# Shaping an antibody interface on peptidyl-prolyl cis-trans isomerase C

The surface that this antibody covers on peptidyl-prolyl cis-trans isomerase C is built from strands, helices and their connecting loops. It mixes nonpolar side chains, including methionine, leucine and phenylalanine, with histidine, glutamine and glutamate. The binder is an Fv, the paired variable domains of a heavy and a light chain. All structures here are computed, so every effect on binding is a prediction rather than a measurement.

Target sequence: MSTIAASHILVEQKFEAEDLLKKLGEGESFADLAKKFSKCPSGQNGGQLGEFGKGQMVLPFEQAAFGLDVDQVSEPVQTQFGYHLILRTK

Starting Fv: VH: EVQLVQSGAEVKKPGSSVKVSCKASGGTFSKLVISWVRQAPGQGLEWMGGIFLAFGMANYAQKFQGRVTITADESTSTAYMELSSLRSEDTAVYYCARLFVGNDPGIASWGQGTLVTVSS VL: NFMLTQPHSVSESPGKTVTISCTRSSGSIGSNNVYWYQQRPGSAPTTVIYRNDKRLSGVPDRFSGSIDSSSNSASLTISGLKTEDEADYYCQSGDDSTYALVFGGGTKLTVL

Computed backbone of the complex, before any changes:
């Protein structure tokens, strides 16, 4: 059973996630953006979620996260909590 | 296998609050989804809300928005449901439940239930 | 938003087969998985069927679940009825994006 590690930023609206993707493309730190903008408690720790395997996250998040290469950031991913940007770290 | 053990029965007065605990054993607590479901005497099952522990975030049924708070304590592997401004209509058995994760949530494991009686 | 409608009660003799329906009011029954719970008097519910038609470990194979798109309903079928099957049965569906749970009103099964 394999695991990965990821960080994420959670925002309410898709356009907010798209704005953050633009800032990431301009060189801003994922961790700093998570601290500033994420609605999830993990934002206080740069968005870090630690390691997880399949069956441990809500399915849209899991599918997106396991589809990333290490250091890749996802497109906006919708869950019941809003829109996530996911950065795979391991 | 995840097992859920709830706190004991409570008798409360109208206008007060109740906080029911749900201790989980087995599995990895921080990855669970815990829901709360109540059942008034002779009535059916009613979803109140739940907490997705991987994010530490809860969602609530509209009916209970503003009166229910669902939290968790990872160090004790315990989830909590607090219902405020109690009325006689809140007399019910309150269940915690662990959901399947993945497509469309459903309940994999049920707690034993906690009777909360609200009477003057 | 949708509702799940179940008959209030059904009854059947030991050894026979009963089917409990669960009809979805709006949207397709196939859009979300359906779950079935058994609740004996005085006890917490237990999960019998998950994800439409799968039995939880320990559930007898005489319990089965199915989906019928034409009637927009799910069904729990119990064959070879036993007196121990007398219970309330609830269907439930939900949305995997919101984790909200929608329960049917429940069906009291009497085994005569």
């Amino acid at each position: 059973m394999s695991t990965i590690a990821a960080s994420h930023i959670l925002v309410e609206q898709k356009f907010e996630a798209e704005d953050l993707l633009k800032k990431l493309g301009e060189g801003e730190s994922f961790a700093d953006l998570a601290k500033k903008f994420s609605k999830c408690p993990s934002g206080q720790n740069g968005g870090q979620l630690g390691e997880f395997g399949k069956g441990q996250m809500v399915l849209p998040f899991e599918q997106a996260a396991f589809g990333l290469d290490v250091d890749q950031v996802s497109e906006p991913v919708q869950t019941q909590f809003g829109y996530h940007l996911i950065l795979r770290t391991k | 296998e995840v097992q859920l053990v709830q706190s004991g029965a409570e008798v409360k007065k109208p206008g007060s609050s109740v906080k029911v605990s749900c201790k989980a054993s087995g599995g990895t607590f921080s990855k669970l989804v815990i829901s709360w479901v109540r059942q008034a005497p002779g009535q059916g099952l009613e979803w109140m809300g739940g907490i997705f522990l991987a994010f530490g975030m809860a969602n609530y049924a509209q009916k209970f928005q503003g009166r229910v708070t669902i939290t968790a304590d990872e160090s004790t592997s315990t989830a909590y449901m607090e219902l405020s401004s109690l009325r006689s209509e809140d007399t019910a058995v309150y269940y915690c439940a662990r959901l399947f994760v993945g497509n469309d949530p459903g309940i994999a494991s049920w707690g034993q239930g906690t009777l909360v009686t609200v009477s003057s | 938003n949708f509702m799940l409608t179940q008959p209030h009660s059904v009854s059947e003799s030991p050894g026979k087969t009963v089917t409990i329906s669960c009809t979805r009011s709006s949207g397709s029954i196939g859009s979300n998985n359906v779950y079935w719970y058994q609740q004996r008097p005085g006890s917490a519910p237990t999960t019998v069927i998950y994800r439409n038609d799968k039995r939880l470990s320990g559930v007898p194979d005489r319990f089965s679940g199915s989906i019928d798109s034409s009637s927009n309903s799910a069904s729990l079928t119990i064959s070879g009825l036993k007196t121990e099957d007398e219970a309330d049965y609830y269907c439930q569906s939900g949305d995997d994006s919101t984790y909200a749970l929608v329960f049917g009103g429940g069906t009291k099964l009497t085994v005569l």

Binder residues carry the prefix H: (heavy) or L: (light), and residues without a prefix belong to the target. Numbering is sequential along each chain and follows no antibody convention.

In the starting design, CDR-H2 supplies much of the nonpolar contact. H:Phe55 lies against His8, Leu49, Met57, Phe61, Phe81 and His84, flanked by H:Phe52, H:Ala54 and H:Met57. CDR-H1 touches Gln56, CDR-H3 meets Gly55 and Leu59, and CDR-L3 reaches Val58 and Gln80. Each variant is made from, and compared with, the current lead, which is initially this design.

## 1. H:Ala58Pro

The H:Ala58Pro variant is predicted to bind worse, and the starting design remains the lead. The alanine, in CDR-H2, only grazes Phe81. The proline variant yields no reliable model of the complex, so its contacts cannot be read. Proline restricts the backbone and removes an amide hydrogen, which might disturb the neighbouring loop.

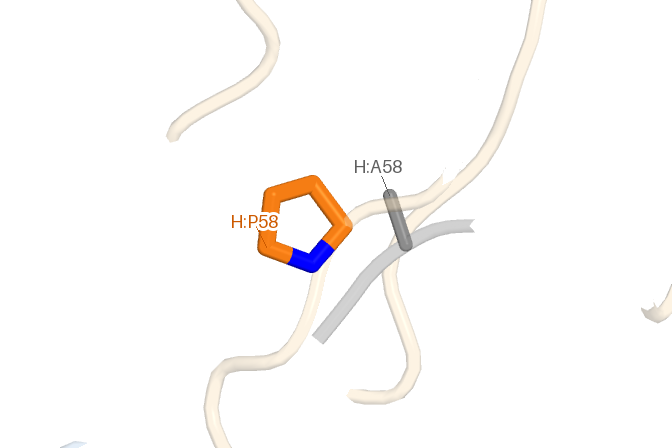
Close-up of H:Ala58Pro, with the old side chain gray and the new one orange; target residues, blue in other close-ups, are too distant to appear. Dashes in these pictures mark polar contacts in a single prediction; the discussion ignores those that don't recur across predictions.

## 2. H:Phe52Tyr

Swapping H:Phe52 for tyrosine improves predicted binding, and this variant becomes the current lead. The phenylalanine rests against the target's Met57, Val58 and Phe81. Tyrosine keeps Val58 and Phe81 but gives up Met57, while L:Tyr99 loses touch with Val58. These losses do not explain the gain. One possibility is that an aromatic ring with a polar tip suits this border between nonpolar and polar surface.

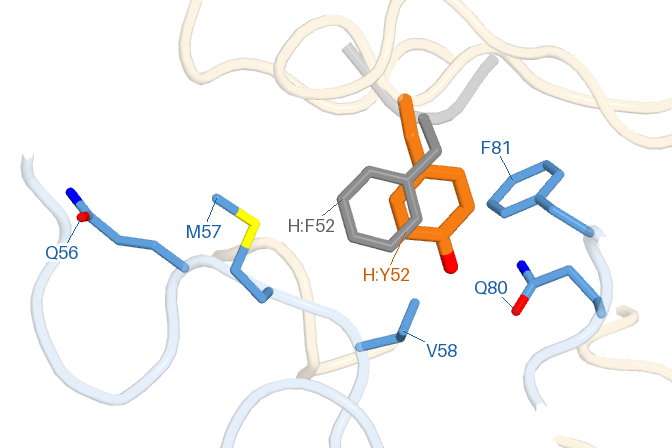
H:Phe52Tyr beside target residues Gln56, Met57, Val58, Gln80 and Phe81.

## 3. H:Ser30Arg

With H:Ser30Arg, the design ranks lower, and the lead is unchanged. The CDR-H1 serine has no persistent contact with the target. The longer arginine reaches the backbone of Leu49 and forms a hydrogen bond, but neighbouring H:Lys31 loses its own bond to the backbone of Glu51. Adjacent long, positively charged side chains may be competing for the same stretch of strand.

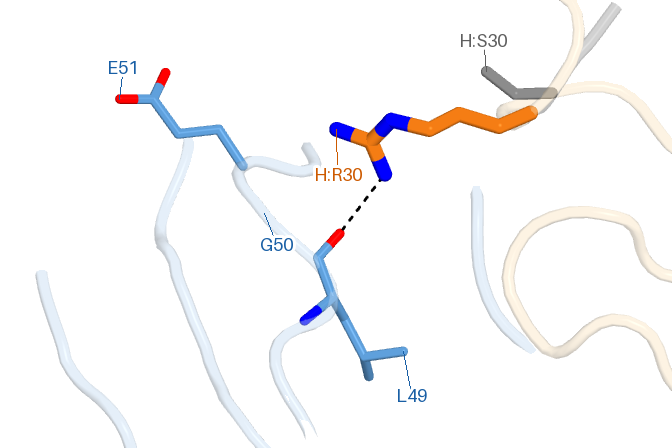
H:Ser30Arg with target residues Leu49, Gly50 and Glu51.

## 4. H:Val101Gly

The modelled interaction gets much stronger with H:Val101Gly, which joins H:Tyr52 in the current lead. Valine sits against Gly55, whereas glycine only brushes Gly55 and Gln56. The gains appear further along CDR-H3, where backbone hydrogen bonds now link H:Gly102 to Gln56 and H:Asn103 to the target's Met57.

Valine branches close to the main chain and limits its conformations. Glycine probably lets the loop settle where its backbone can pair with the target's. A swap can thus reduce a residue's own contact while improving that of its neighbours.

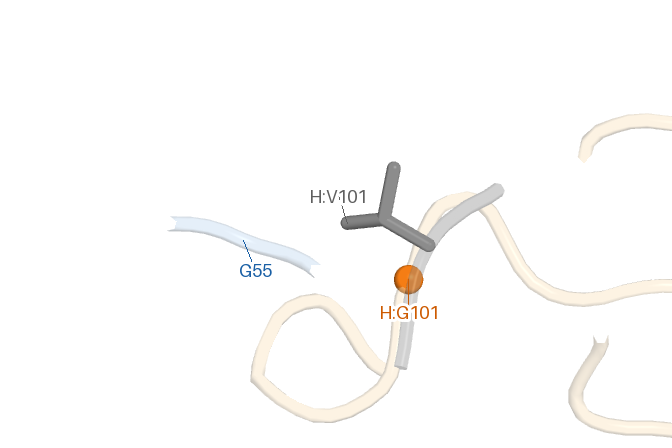
H:Val101Gly next to target residue Gly55.

## 5. H:Asn103Tyr

Predicted binding is greatly reduced by H:Asn103Tyr, and the swap is dropped. In the lead, the asparagine makes backbone hydrogen bonds with Gly55 and Met57, lies against Gly55 and Leu59, and hydrogen-bonds to Glu62.

Tyrosine retains the packing and a bond to Glu62, but the backbone bonds disappear, as does the one between H:Gly102 and Gln56. New contacts from H:Lys31 to the target's Phe52 and from H:Asn59 to Gln80 do not compensate. The bulky ring seems to push CDR-H3 out of register.

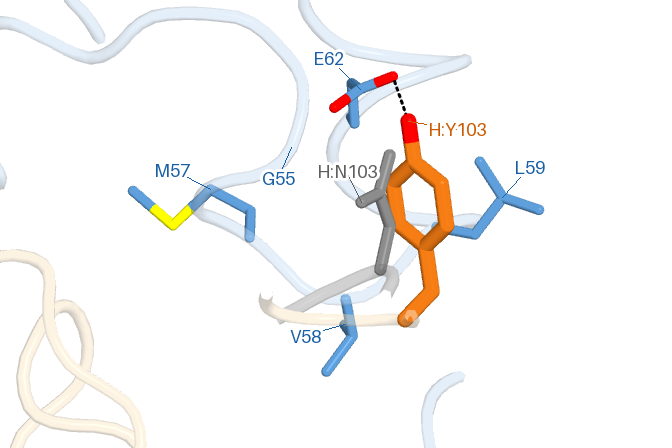
H:Asn103Tyr among target residues Gly55, Met57, Val58, Leu59 and Glu62.

## 6. H:Asn103Leu

H:Asn103Leu ranks far below the current lead, so asparagine stays. No dependable arrangement of this complex emerges, leaving only a chemical inference. Leucine is close to asparagine in size but has no side-chain amide to offer Glu62, which suggests that a similar shape is insufficient here.

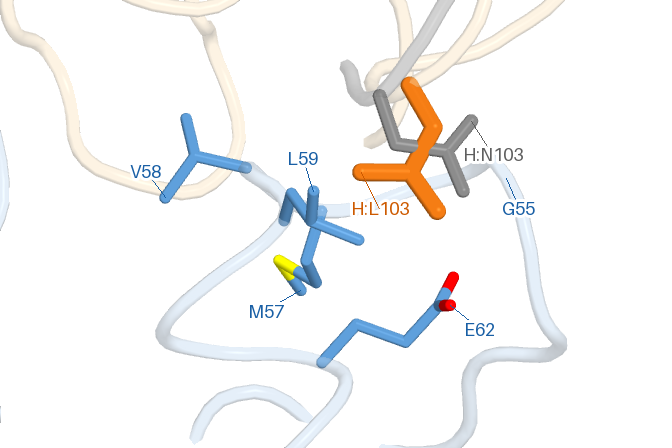
H:Asn103Leu with target residues Gly55, Met57, Val58, Leu59 and Glu62.

## 7. L:Tyr99Thr

The light-chain swap L:Tyr99Thr is predicted to bind much worse and is not kept. The CDR-L3 tyrosine leans on Val58 and Gln80, while the short threonine scarcely reaches Gln80. The heavy chain also loses hydrogen bonds, from H:Tyr52 to Gln80 and from the H:Asn103 backbone to Met57. The ring may therefore help to position the heavy-chain loops as well as touching the target itself.

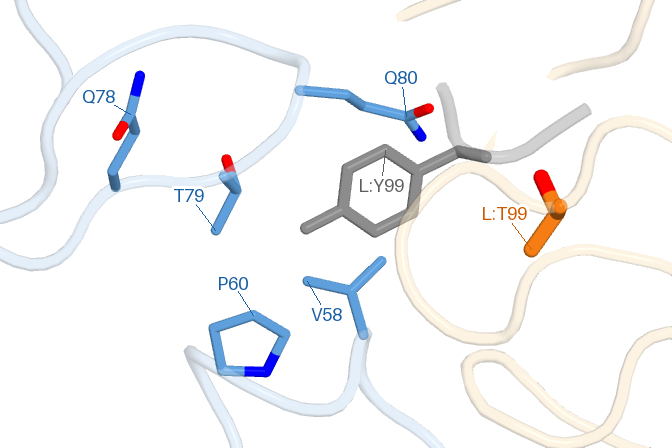
L:Tyr99Thr near target residues Val58, Pro60, Gln78, Thr79 and Gln80.

## 8. H:Tyr52Ser

Replacing H:Tyr52 with serine weakens the modelled interaction, and tyrosine is retained. In the current lead, it packs against Phe81 and hydrogen-bonds to Gln80. Serine still touches Phe81 but loses the bond. Both side chains carry a hydroxyl, so the likely difference is the ring, which provides nonpolar surface and holds that group far enough out to reach the glutamine.

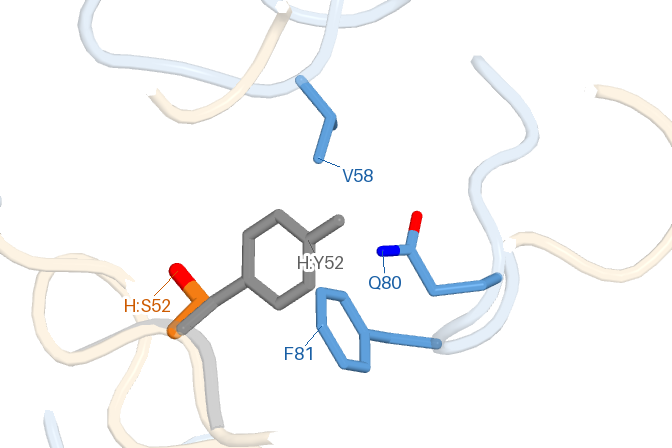
H:Tyr52Ser with target residues Val58, Gln80 and Phe81.

## 9. H:Ala54Ile/H:Asn103Tyr

The double swap H:Ala54Ile/H:Asn103Tyr ranks lower, and neither change is carried forward. Isoleucine keeps alanine's contact with the target's Met57 and extends to the target's Phe52. H:Tyr103 again preserves a bond to Glu62 while losing the backbone bonds to Gly55 and Met57. The bonds from H:Gly102 to Gln56 and from H:Tyr52 to Gln80 also go.

The setback is smaller than with H:Asn103Tyr alone, so the added packing may offset some of the cost. Whether isoleucine helps by itself is untested.

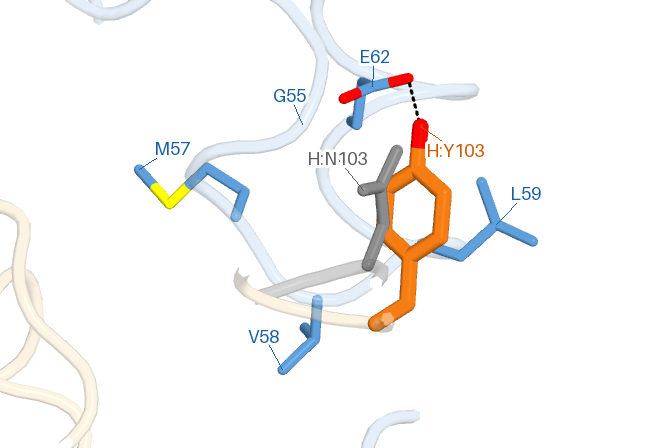
The H:Asn103Tyr swap of this pair, with target residues Gly55, Met57, Val58, Leu59 and Glu62.

## 10. H:Met57Tyr

H:Met57Tyr makes the modelled interaction much weaker, so the lead keeps its methionine. That CDR-H2 side chain touches Leu10, Cys40 and Phe81, and tyrosine holds on to Phe81 alone. Nearby, H:Phe55 trades Leu49 for Cys40, while H:Tyr52 loses its bond to Gln80 and H:Asn59 its packing there. A flexible, unbranched chain apparently follows this surface in a way that a rigid ring cannot.

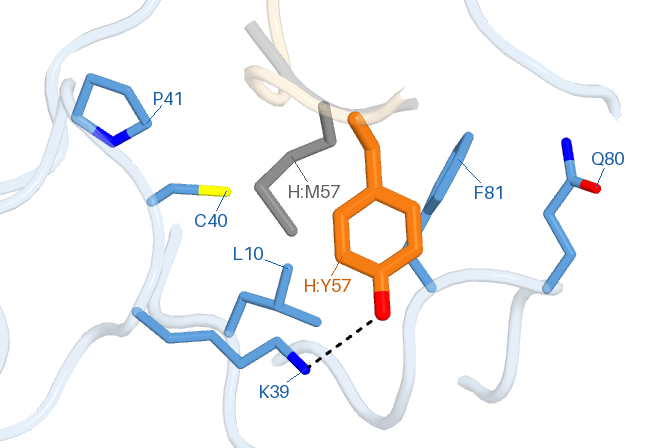
H:Met57Tyr among target residues Leu10, Lys39, Cys40, Pro41, Gln80 and Phe81.

## 11. H:Ser30Arg/H:Lys31Leu

The H:Ser30Arg/H:Lys31Leu variant is predicted to bind better, and both swaps enter the current lead. Where serine has no lasting contact, arginine hydrogen-bonds to the backbone of Leu49 and Glu51. The lysine, which by now only skims Leu49, Glu51 and Gln56, gives way to a leucine that rests on Gln56. Elsewhere, H:Asn103 gains contact with Val58, and H:Asn59 leaves Gln80.

Arginine alone ranks lower in variant 3, so a neutral neighbour may free it to engage the strand. However, that comparison precedes H:Val101Gly, and leucine is not tested alone. The credit belongs to the pair.

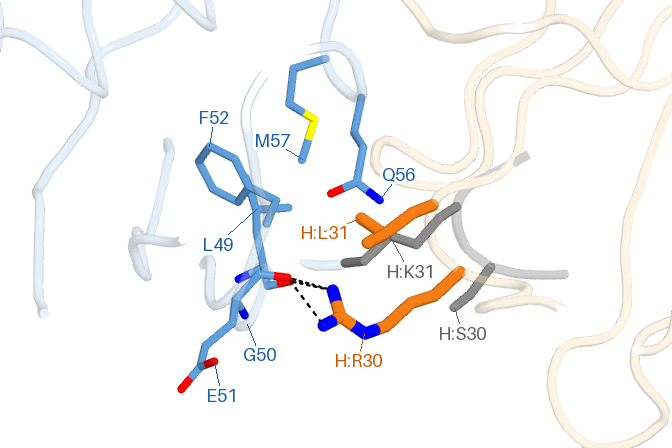
H:Ser30Arg/H:Lys31Leu with target residues Leu49, Gly50, Glu51, Phe52, Gln56 and Met57.

## 12. H:Leu31Asn/H:Leu99Glu

With H:Leu31Asn/H:Leu99Glu, predicted binding is sharply reduced, and both swaps are discarded. Asparagine touches Gln56 as leucine does, and neither residue at H:99, in CDR-H3, makes sustained contact with the target. The only loss is between H:Asn103 and Val58, which hardly explains so large an effect. A charge at H:99 could unsettle the loop, or H:31 could prefer a nonpolar side chain, but this variant cannot separate those possibilities.

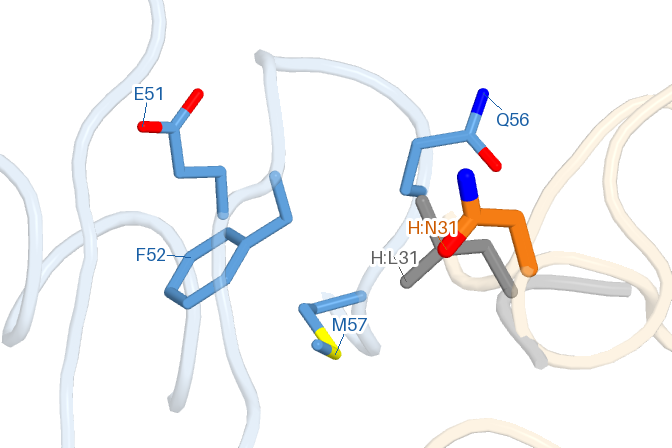
The H:Leu31Asn swap of this pair, with target residues Glu51, Phe52, Gln56 and Met57.

## 13. L:Tyr99Trp

Tryptophan in place of L:Tyr99 ranks lower and is not adopted. In the current lead, tyrosine packs against Gln80, and tryptophan adds Val58 to that contact, so the contacts do not account for the decline. The penalty is milder than that of threonine in an earlier lead. This is consistent with a site that favors an aromatic ring but accommodates the larger indole less well.

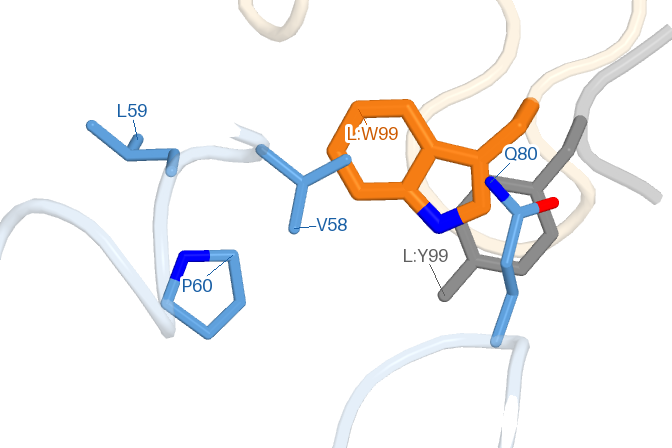
L:Tyr99Trp beside target residues Val58, Leu59, Pro60 and Gln80.

## 14. H:Asn103Val

The H:Asn103Val variant is predicted to bind far worse, leaving the lead as it is. Valine reproduces asparagine's packing against Gly55, Val58 and Leu59, and even its backbone bond to Met57. What is missing is the hydrogen bond to Glu62. Since tyrosine keeps that bond and also fares poorly, the position appears to need both the polar contact and the backbone pairing.

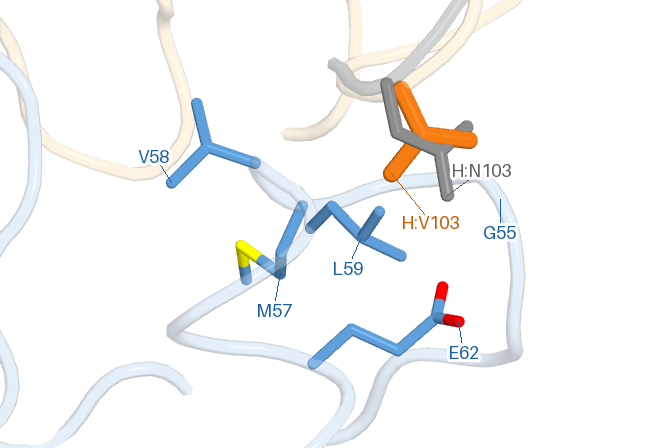
H:Asn103Val with target residues Gly55, Met57, Val58, Leu59 and Glu62.

## 15. H:Asn103Phe

The modelled interaction becomes far weaker with H:Asn103Phe, and the swap is rejected. Phenylalanine still touches Gly55 and Leu59, but it loses Val58, the backbone bond to Met57 and the bond to Glu62. It seems to combine the excess bulk of tyrosine with the missing polarity of leucine and valine.

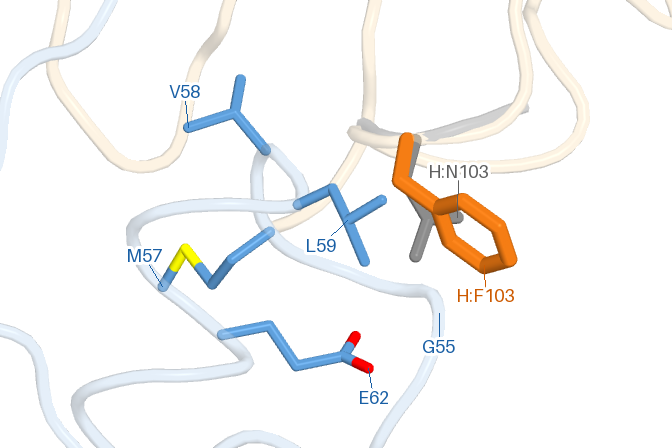
H:Asn103Phe among target residues Gly55, Met57, Val58, Leu59 and Glu62.

## What the target wants from a binder

The best design overall is variant 11, which carries H:Ser30Arg/H:Lys31Leu/H:Phe52Tyr/H:Val101Gly and an unchanged light chain. It ranks far higher than the starting design, and its interface is predicted with confidence.

Final Fv: VH: EVQLVQSGAEVKKPGSSVKVSCKASGGTFRLLVISWVRQAPGQGLEWMGGIYLAFGMANYAQKFQGRVTITADESTSTAYMELSSLRSEDTAVYYCARLFGGNDPGIASWGQGTLVTVSS VL: NFMLTQPHSVSESPGKTVTISCTRSSGSIGSNNVYWYQQRPGSAPTTVIYRNDKRLSGVPDRFSGSIDSSSNSASLTISGLKTEDEADYYCQSGDDSTYALVFGGGTKLTVL

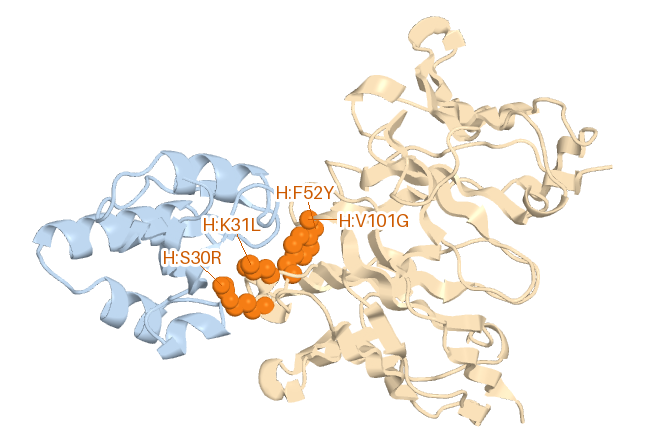
The whole final complex, with the target pale blue, the binder pale orange and the side chains that differ from the start as orange spheres.

The predictions favor a CDR-H3 that pairs its backbone with the target loop from Gly55 to Met57. Glycine at H:101 gives the largest gain, apparently by permitting this pairing. Asparagine at H:103 joins in while also bonding to Glu62, and it ranks far above tyrosine, phenylalanine, leucine and valine.

On the nonpolar patch around Phe81, the models favor flexible methionine at H:57 and tyrosine at H:52, whose ring packs while its hydroxyl can reach Gln80. H:Phe55 makes broad contact here, although no variant tests it. At the margins, they favor tyrosine at L:99 against Gln80, and arginine at H:30 together with leucine at H:31, engaging the Leu49 and Glu51 backbone and Gln56.

The predictions argue against bulky or purely nonpolar side chains at H:103, short ones at H:52 or L:99, tryptophan at L:99, tyrosine at H:57 and proline at H:58. They also disfavor H:Arg30 beside H:Lys31 in the setting tested, and H:Asn31 combined with H:Glu99. In these models, extra side-chain contact is a poor trade when it costs the backbone pairing of CDR-H3.